Redesigning an antibody against an ABC transporter C-terminal domain

The binder, an antibody Fv, covered a helical surface of the ABC transporter C-terminal domain-containing protein from Acidithiobacillus. Its heavy-chain loops lay over a patch of glutamates and aromatic rings, and its light-chain loops over a neighboring stretch of mostly small or aliphatic side chains. All structures and binding effects here were predicted by computation, and none was measured.

Target sequence: MSYKETQELATLPVQIEALEKEQGEIAATLALPETYQNPERLREMQARADTVSTSLTKAYGRWESLEEKAAALAADS

Starting design: VH: QVQLVQSGAEVKKPGASVKVSCKASGYTFKSSHMHWVRQAPGQGLEWIGEFKPLLGTTNYNEKFKSKATMTVDTSTNTAYMELSSLRSEDTAVYYCASDIRLLIIRALHYWGQGTLVTVSS VL: DIQMTQSPSSLSASVGDRVTITCSASSSVIYLYWYQQKPGKAPKLLIYDTSKLQSGVPSRFSGSGSGTDYTFTISSLQPEDIATYYCQQNFALPWTFGQGTKVEIK

In silico complex, binder last:
Amino acid sequence: MSYKETQELATLPVQIEALEKEQGEIAATLALPETYQNPERLREMQARADTVSTSLTKAYGRWESLEEKAAALAADS
Amino acid sequence: QVQLVQSGAEVKKPGASVKVSCKASGYTFKSSHMHWVRQAPGQGLEWIGEFKPLLGTTNYNEKFKSKATMTVDTSTNTAYMELSSLRSEDTAVYYCASDIRLLIIRALHYWGQGTLVTVSS
Amino acid sequence: DIQMTQSPSSLSASVGDRVTITCSASSSVIYLYWYQQKPGKAPKLLIYDTSKLQSGVPSRFSGSGSGTDYTFTISSLQPEDIATYYCQQNFALPWTFGQGTKVEIK
């Protein structure tokens, strides 16, 4: 694996944790009356929730790809 | 060919503990979350919590936080849930279920067969 | 906690009937999930992201809705559809299920 890929693999778990934490914070906010009763704020928070969900899916996919590559290289050595 | 195979049924007395296992195969264990769900006889489904193997972090339903302890062994791709201080109302089928993060979907895609835990004097 | 309320709690219908189950959330969720549980079996995912069919699920099953109000439909009930159906939200912790809707054949 390249140096950049090795660094990426090391940082992805922390990035995933941060995104999952943000997802929980958004959900907590959307459950509040001042949010779900305000159309503008509701729309904004739902859009952010969608972005975080997409980012999580991409991050997990990228992590598994790099882990697979690392595991294959270790087996060859 | 994803499989979640759980340990067998248990009969326990009040005050005892039980540890249920869930062995996963056919997918990348660390890129998934392992959930536990219970179903008391004739009742609906209750989410107990999730274990995220990537960083070893957990989220518990507050209702079960003092009752259940979730762990994993990544070398055997096996999840465990220990139930402590068992009472008769803990009698239920306990399921493990896998949330495969590779899929865009955050859902319980695969379920174990369930483990009946019976607590009786 | 987000409360999920299904209606009806049970229903009895004839083969070929259209069956509709509703699920109401106590606060807005973005996506809703539907599971089928046959007697003595683990639940099985049918519908994800509100309206998308899981692989291998017959097209007679469908889902719709947004915000707090969601609907699950079996367009033509078959004998093998005897089961309890659960809605589920995964937007907020704890994840919560509806209480279930038992579907039987008359």

Residues are numbered sequentially along each chain, without an antibody numbering scheme. Each round modified the incumbent, the best design so far, and was compared with it.

Round 1 replaced T with K at heavy-chain position 57, where the threonine only grazed target E17. The predicted effect was positive, and the variant became the incumbent. The lysine packed against E17 and formed a salt bridge with it, suggesting that a longer, positively charged side chain suited this acidic spot.

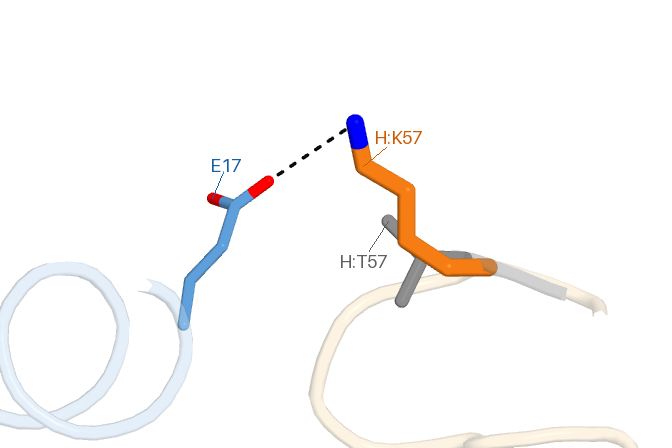
Heavy-chain T to K at position 57 beside target E17, with the old side chain gray, the new one orange and target residues blue. Each close-up shows one of several predicted models, with close polar atoms joined by dashes; the text goes by what most predictions agree on, which may be fewer bonds.

Round 2 tried F to S at light-chain position 91, whose ring lay against target I26, A27 and A49. The predicted effect was neutral, so the incumbent stayed. Serine barely reached A27, which implied that the ring's packing contributed little.

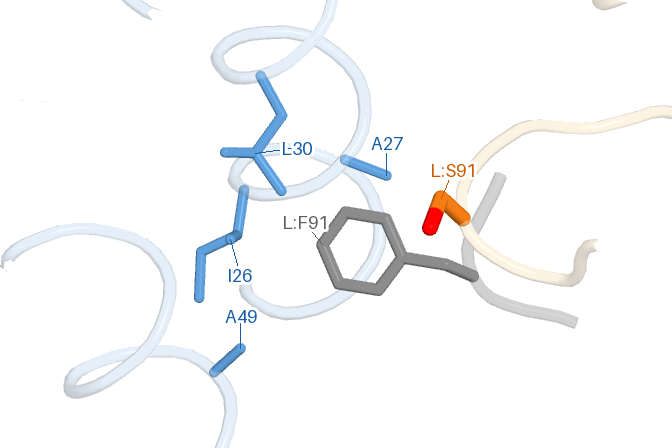
Light-chain F to S at position 91, with target I26, A27, L30 and A49.

Round 3 combined three heavy-chain replacements: K to I at position 30, L to I at 55 and L to N at 102. The old residues touched target W63, P13 and E17, and G61 and E64, respectively. A strongly negative predicted effect ruled the variant out. No reliable pose emerged, so contacts could not explain the loss.

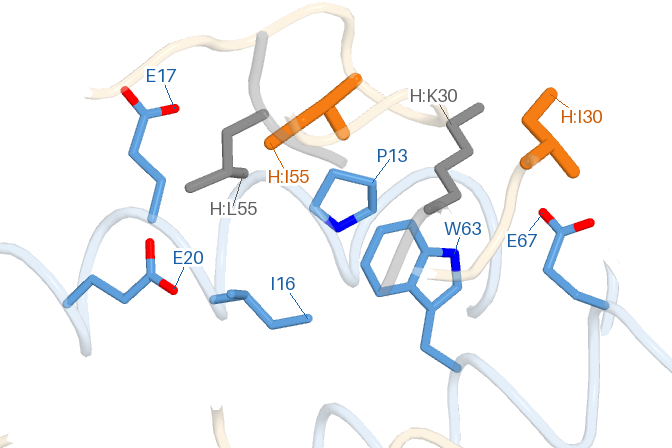
Heavy-chain L to I at position 55 and K to I at 30, with target P13, E17 and W63.

Round 4 changed L to I at heavy-chain position 102, which rested on target G61 and E64. This gave a new incumbent, with a positive predicted effect. Isoleucine packed on Y60 and E64, while heavy-chain I105 gained contact with target L56 and light-chain Y31 a hydrogen bond to the backbone of target D50. Branching closer to the main chain may have seated the loop better.

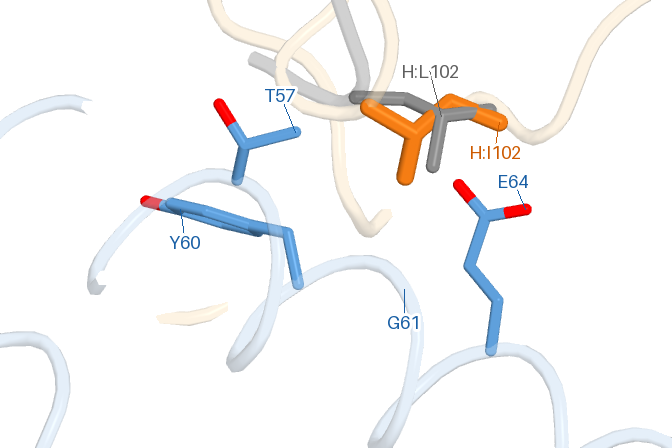
Heavy-chain L to I at position 102, with target Y60, G61 and E64.

Round 5 tested F to L at light-chain position 91, then packed against target A27 and L30. Predicted binding was essentially unchanged, and the incumbent remained. Leucine made the same contacts, again suggesting that no ring was needed.

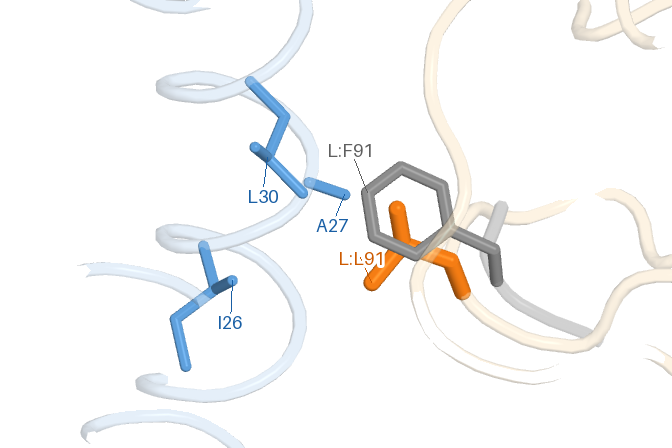
Light-chain F to L at position 91, with target I26, A27 and L30.

Round 6 brought together heavy-chain K to E at position 30, heavy-chain R to D at 101 and light-chain Y to G at 31. The lysine had touched target W63, the arginine had paired with E20 and packed on Y60, and the tyrosine had hydrogen-bonded to D50. The predicted effect was strongly negative, and the set was dropped. No pose could be trusted. Two charge reversals facing an acidic surface were a plausible cause, though neither was tested alone.

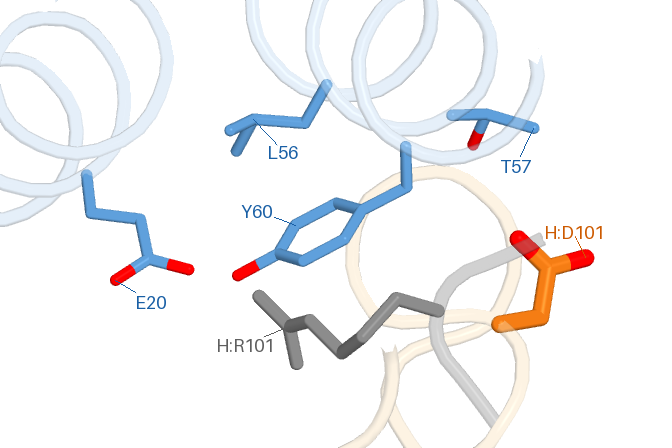
Heavy-chain R to D at position 101, laid onto the earlier design's pose, with target E20 and Y60.

Round 7 paired heavy-chain S to R at position 31 with light-chain F to W at 91. The serine packed on target W63 and E64 and hydrogen-bonded to E64, and the phenylalanine touched A27 and L30. The pair was discarded for a strongly negative predicted effect. Arginine formed a salt bridge with E64 but left W63, and tryptophan lay on Q23, A27 and A49. Heavy-chain T28 and I102 both lost their packing on E64, so the added bulk may have crowded out existing contacts.

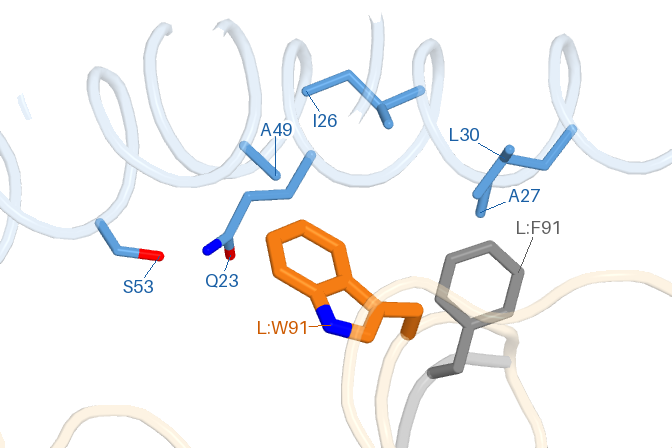
Light-chain F to W at position 91, with target Q23, A27, L30 and A49.

Round 8 made heavy-chain L to I at position 54 and light-chain F to H at 91. The leucine sat against target P13, Y60 and W63, the phenylalanine against A27 and L30. The predicted effect was again strongly negative, and the incumbent stood, with no dependable pose for the variant. Since position 91 had tolerated other changes, suspicion fell on position 54, without proof.

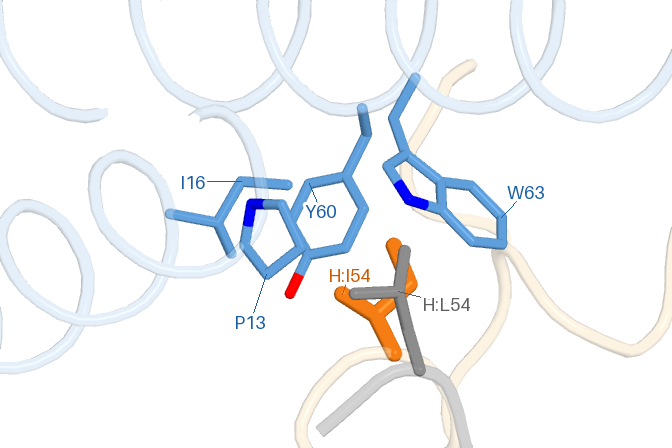
Heavy-chain L to I at position 54, with target P13, I16, Y60 and W63.

Round 9 altered the heavy chain with L to F at position 54, L to Y at 55 and K to G at 57. The first leucine touched target P13, Y60 and W63, the second P13 and E17, and the lysine paired with E17. Their joint predicted effect was negative, and none was kept. Phenylalanine added I16, tyrosine traded P13 for E20, and glycine made no lasting contact. Losing the salt bridge probably contributed, as may the loss of heavy-chain H33's hydrogen bond to target Y60.

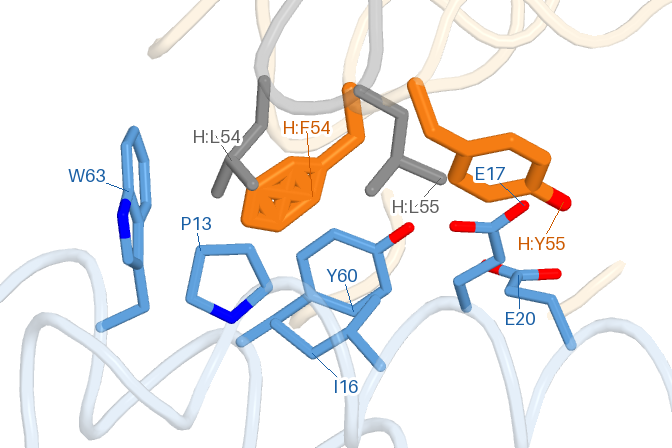
Heavy-chain L to F at position 54 and L to Y at 55, with target P13, I16, E17, E20, Y60 and W63.

Round 10 introduced heavy-chain S to T at position 31, I to L at 102 and I to G at 105. These residues had contacted target W63 and E64, Y60 and E64, and L56 and T57, respectively. The predicted effect was strongly negative, leaving the incumbent in place. Threonine kept only packing on E64, leucine skimmed T57 and Y60, and glycine had no steady partner. Heavy-chain R101 also lost its salt bridge with target E20. Undoing round 4 likely explained part of the decline.

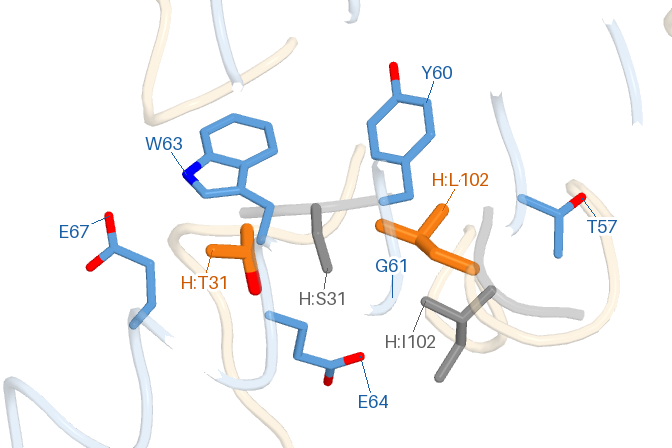
Heavy-chain S to T at position 31 and I to L at 102, with target T57, Y60, W63 and E64.

Round 11 tried L to F at heavy-chain position 55, which packed on target P13 and E17. With a negative predicted effect, it was set aside. The ring added I16, but heavy-chain L54 lost target P13 and heavy-chain S31 its packing on target E64. The larger side chain apparently gained contact at its neighbors' expense.

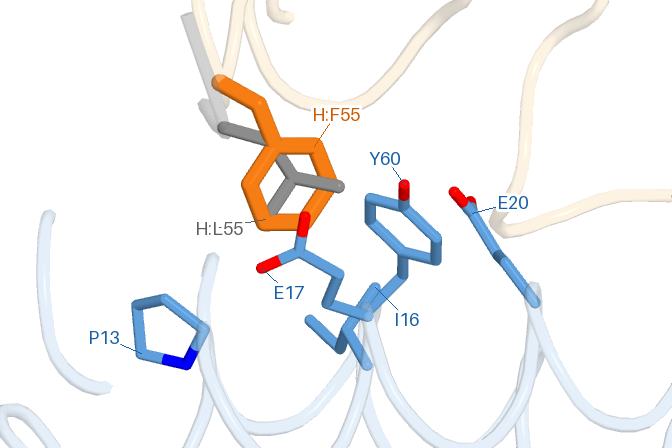
Heavy-chain L to F at position 55, with target P13, I16 and E17.

Round 12 combined heavy-chain P to I at position 53, heavy-chain R to F at 106 and light-chain F to L at 91. The proline had no steady target contact, the arginine brushed target Q23 and S53, and the phenylalanine touched A27 and L30. The predicted effect was positive, and all three entered the incumbent. Heavy-chain F106 packed on Q23 and L56, heavy-chain I53 still made no lasting contact, and light-chain L91 retained A27 and L30. Because the light-chain replacement had been neutral alone, the gain probably came from the heavy chain, perhaps from the ring's nonpolar packing.

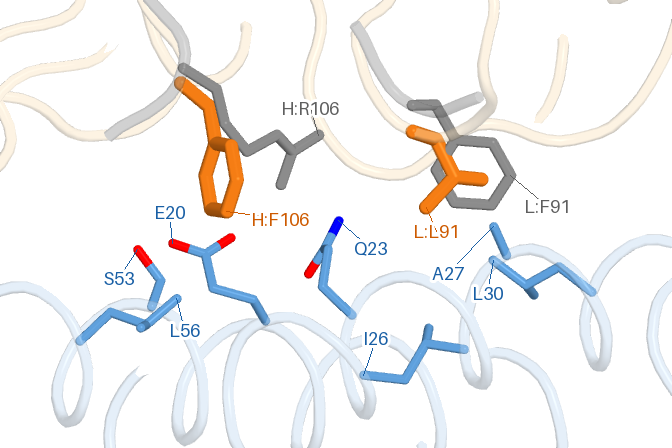
Light-chain F to L at position 91 and heavy-chain R to F at 106, with target Q23, A27, L30 and L56.

Round 13 replaced Y with N at light-chain position 31, which packed on target A49 and hydrogen-bonded to its backbone and to D50. The predicted effect was negligible, and the tyrosine stayed. Asparagine held no steady contact, so those bonds may have been worth little more than bonds to water.

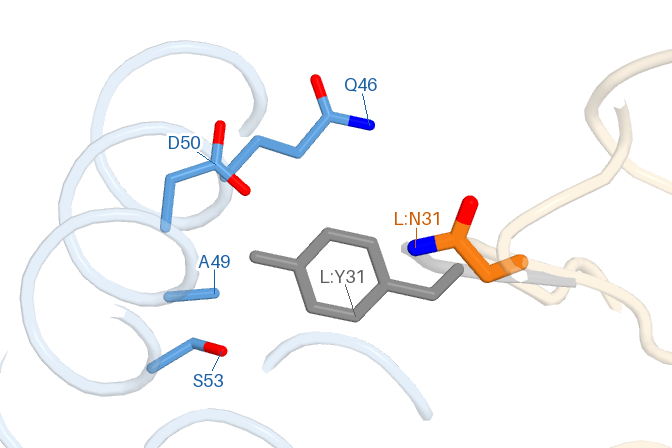
Light-chain Y to N at position 31, with target A49 and D50.

Round 14 made heavy-chain L to Y at position 55 and R to L at 101. The leucine touched target P13, I16 and E17, while the arginine paired with E20 and packed on Y60. The incumbent survived, as the predicted effect was negative. Tyrosine packed on E17 and E20 and hydrogen-bonded to E20, and the new leucine kept only Y60. The pose shifted and heavy-chain K57 lost its salt bridge with E17, so two missing charge pairs offered a likely explanation.

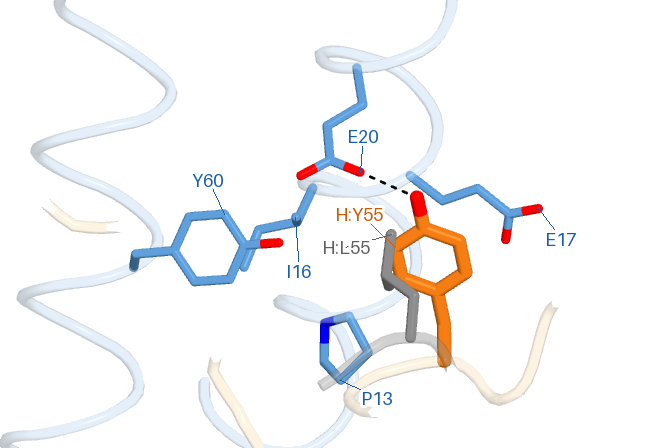
Heavy-chain L to Y at position 55, with target P13, I16, E17 and E20.

Round 15 tested light-chain S to R at position 28 and L to S at 91. The serine was at the fringe of target Y36 and L42, and the leucine lay on A27 and L30. The predicted effect was neutral, and neither was adopted. Arginine packed on Y36 and the new serine only grazed A27, consistent with an undemanding edge of the interface.

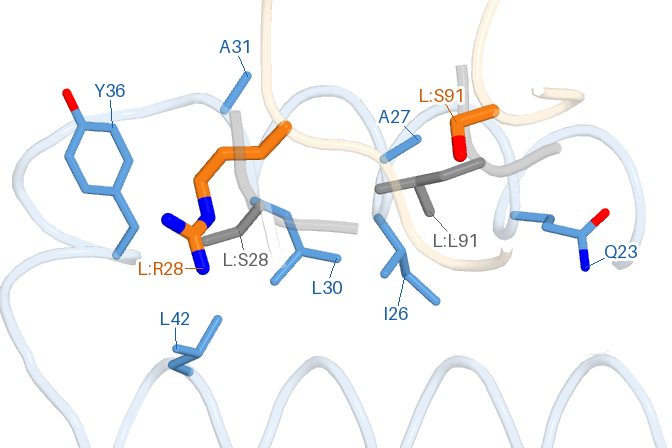
Light-chain S to R at position 28 and L to S at 91, with target A27, L30, Y36 and L42.

Round 16 changed I to G at both heavy-chain positions 104 and 105. The first isoleucine had no steady target contact, and the second packed on target S53 and L56. The predicted effect was positive, making this the incumbent. The glycines hardly touched the target, while heavy-chain F106 exchanged Q23 for S53. A smaller, more flexible loop may have let the ring settle. Glycine at 105 had also appeared in round 10, so any benefit could not be assumed to transfer between designs.

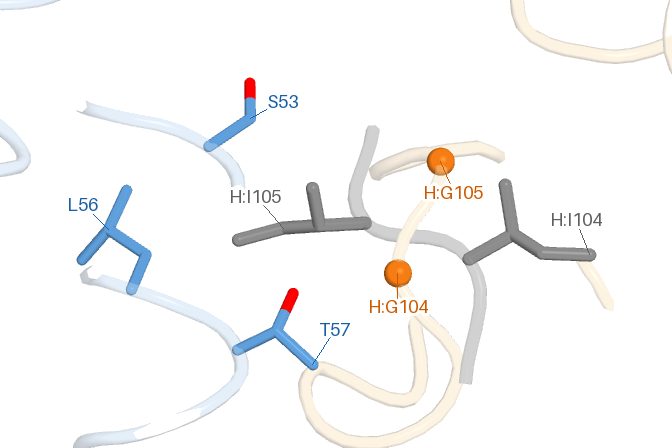
Heavy-chain I to G at positions 104 and 105, with target S53, L56 and T57.

That variant was the best overall, with a confidently modelled interface and a strongly positive predicted effect relative to the start. It carried heavy-chain I53, K57, I102, G104, G105 and F106, and light-chain L91.

Final design: VH: QVQLVQSGAEVKKPGASVKVSCKASGYTFKSSHMHWVRQAPGQGLEWIGEFKILLGKTNYNEKFKSKATMTVDTSTNTAYMELSSLRSEDTAVYYCASDIRILGGFALHYWGQGTLVTVSS VL: DIQMTQSPSSLSASVGDRVTITCSASSSVIYLYWYQQKPGKAPKLLIYDTSKLQSGVPSRFSGSGSGTDYTFTISSLQPEDIATYYCQQNLALPWTFGQGTKVEIK

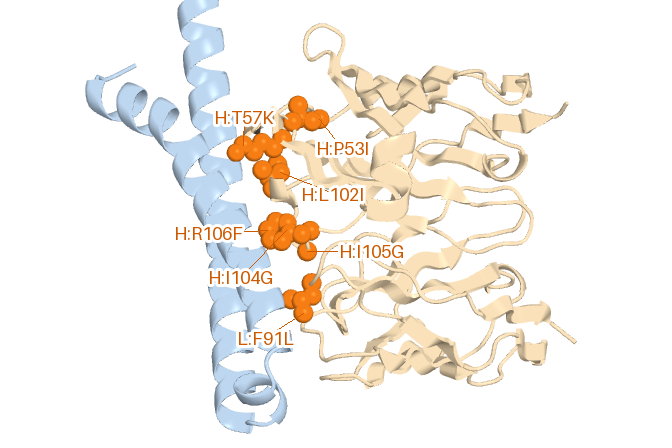
The final complex, with the target pale blue, the binder pale orange and side chains that differ from the start as orange spheres.

The predictions favored an interface carried by the heavy chain. Target E17 and E20 suited positive charges, supplied by heavy-chain K57, K52 and R101. Around target Y60, W63 and E64, the favored heavy-chain arrangement was a small serine at 31, leucine at 54 and isoleucine at 102, with hydrogen bonds from T28 and H33. Near target S53 and L56, it was phenylalanine at 106 with glycines at 104 and 105, though each was tested only in combination. Light-chain positions 31 and 91 tolerated smaller side chains.

The predictions argued against an aromatic ring at heavy-chain position 55 and, less directly, against removing the basic residues facing the glutamates or enlarging heavy-chain position 31. Added contacts were not enough when they displaced those already in place.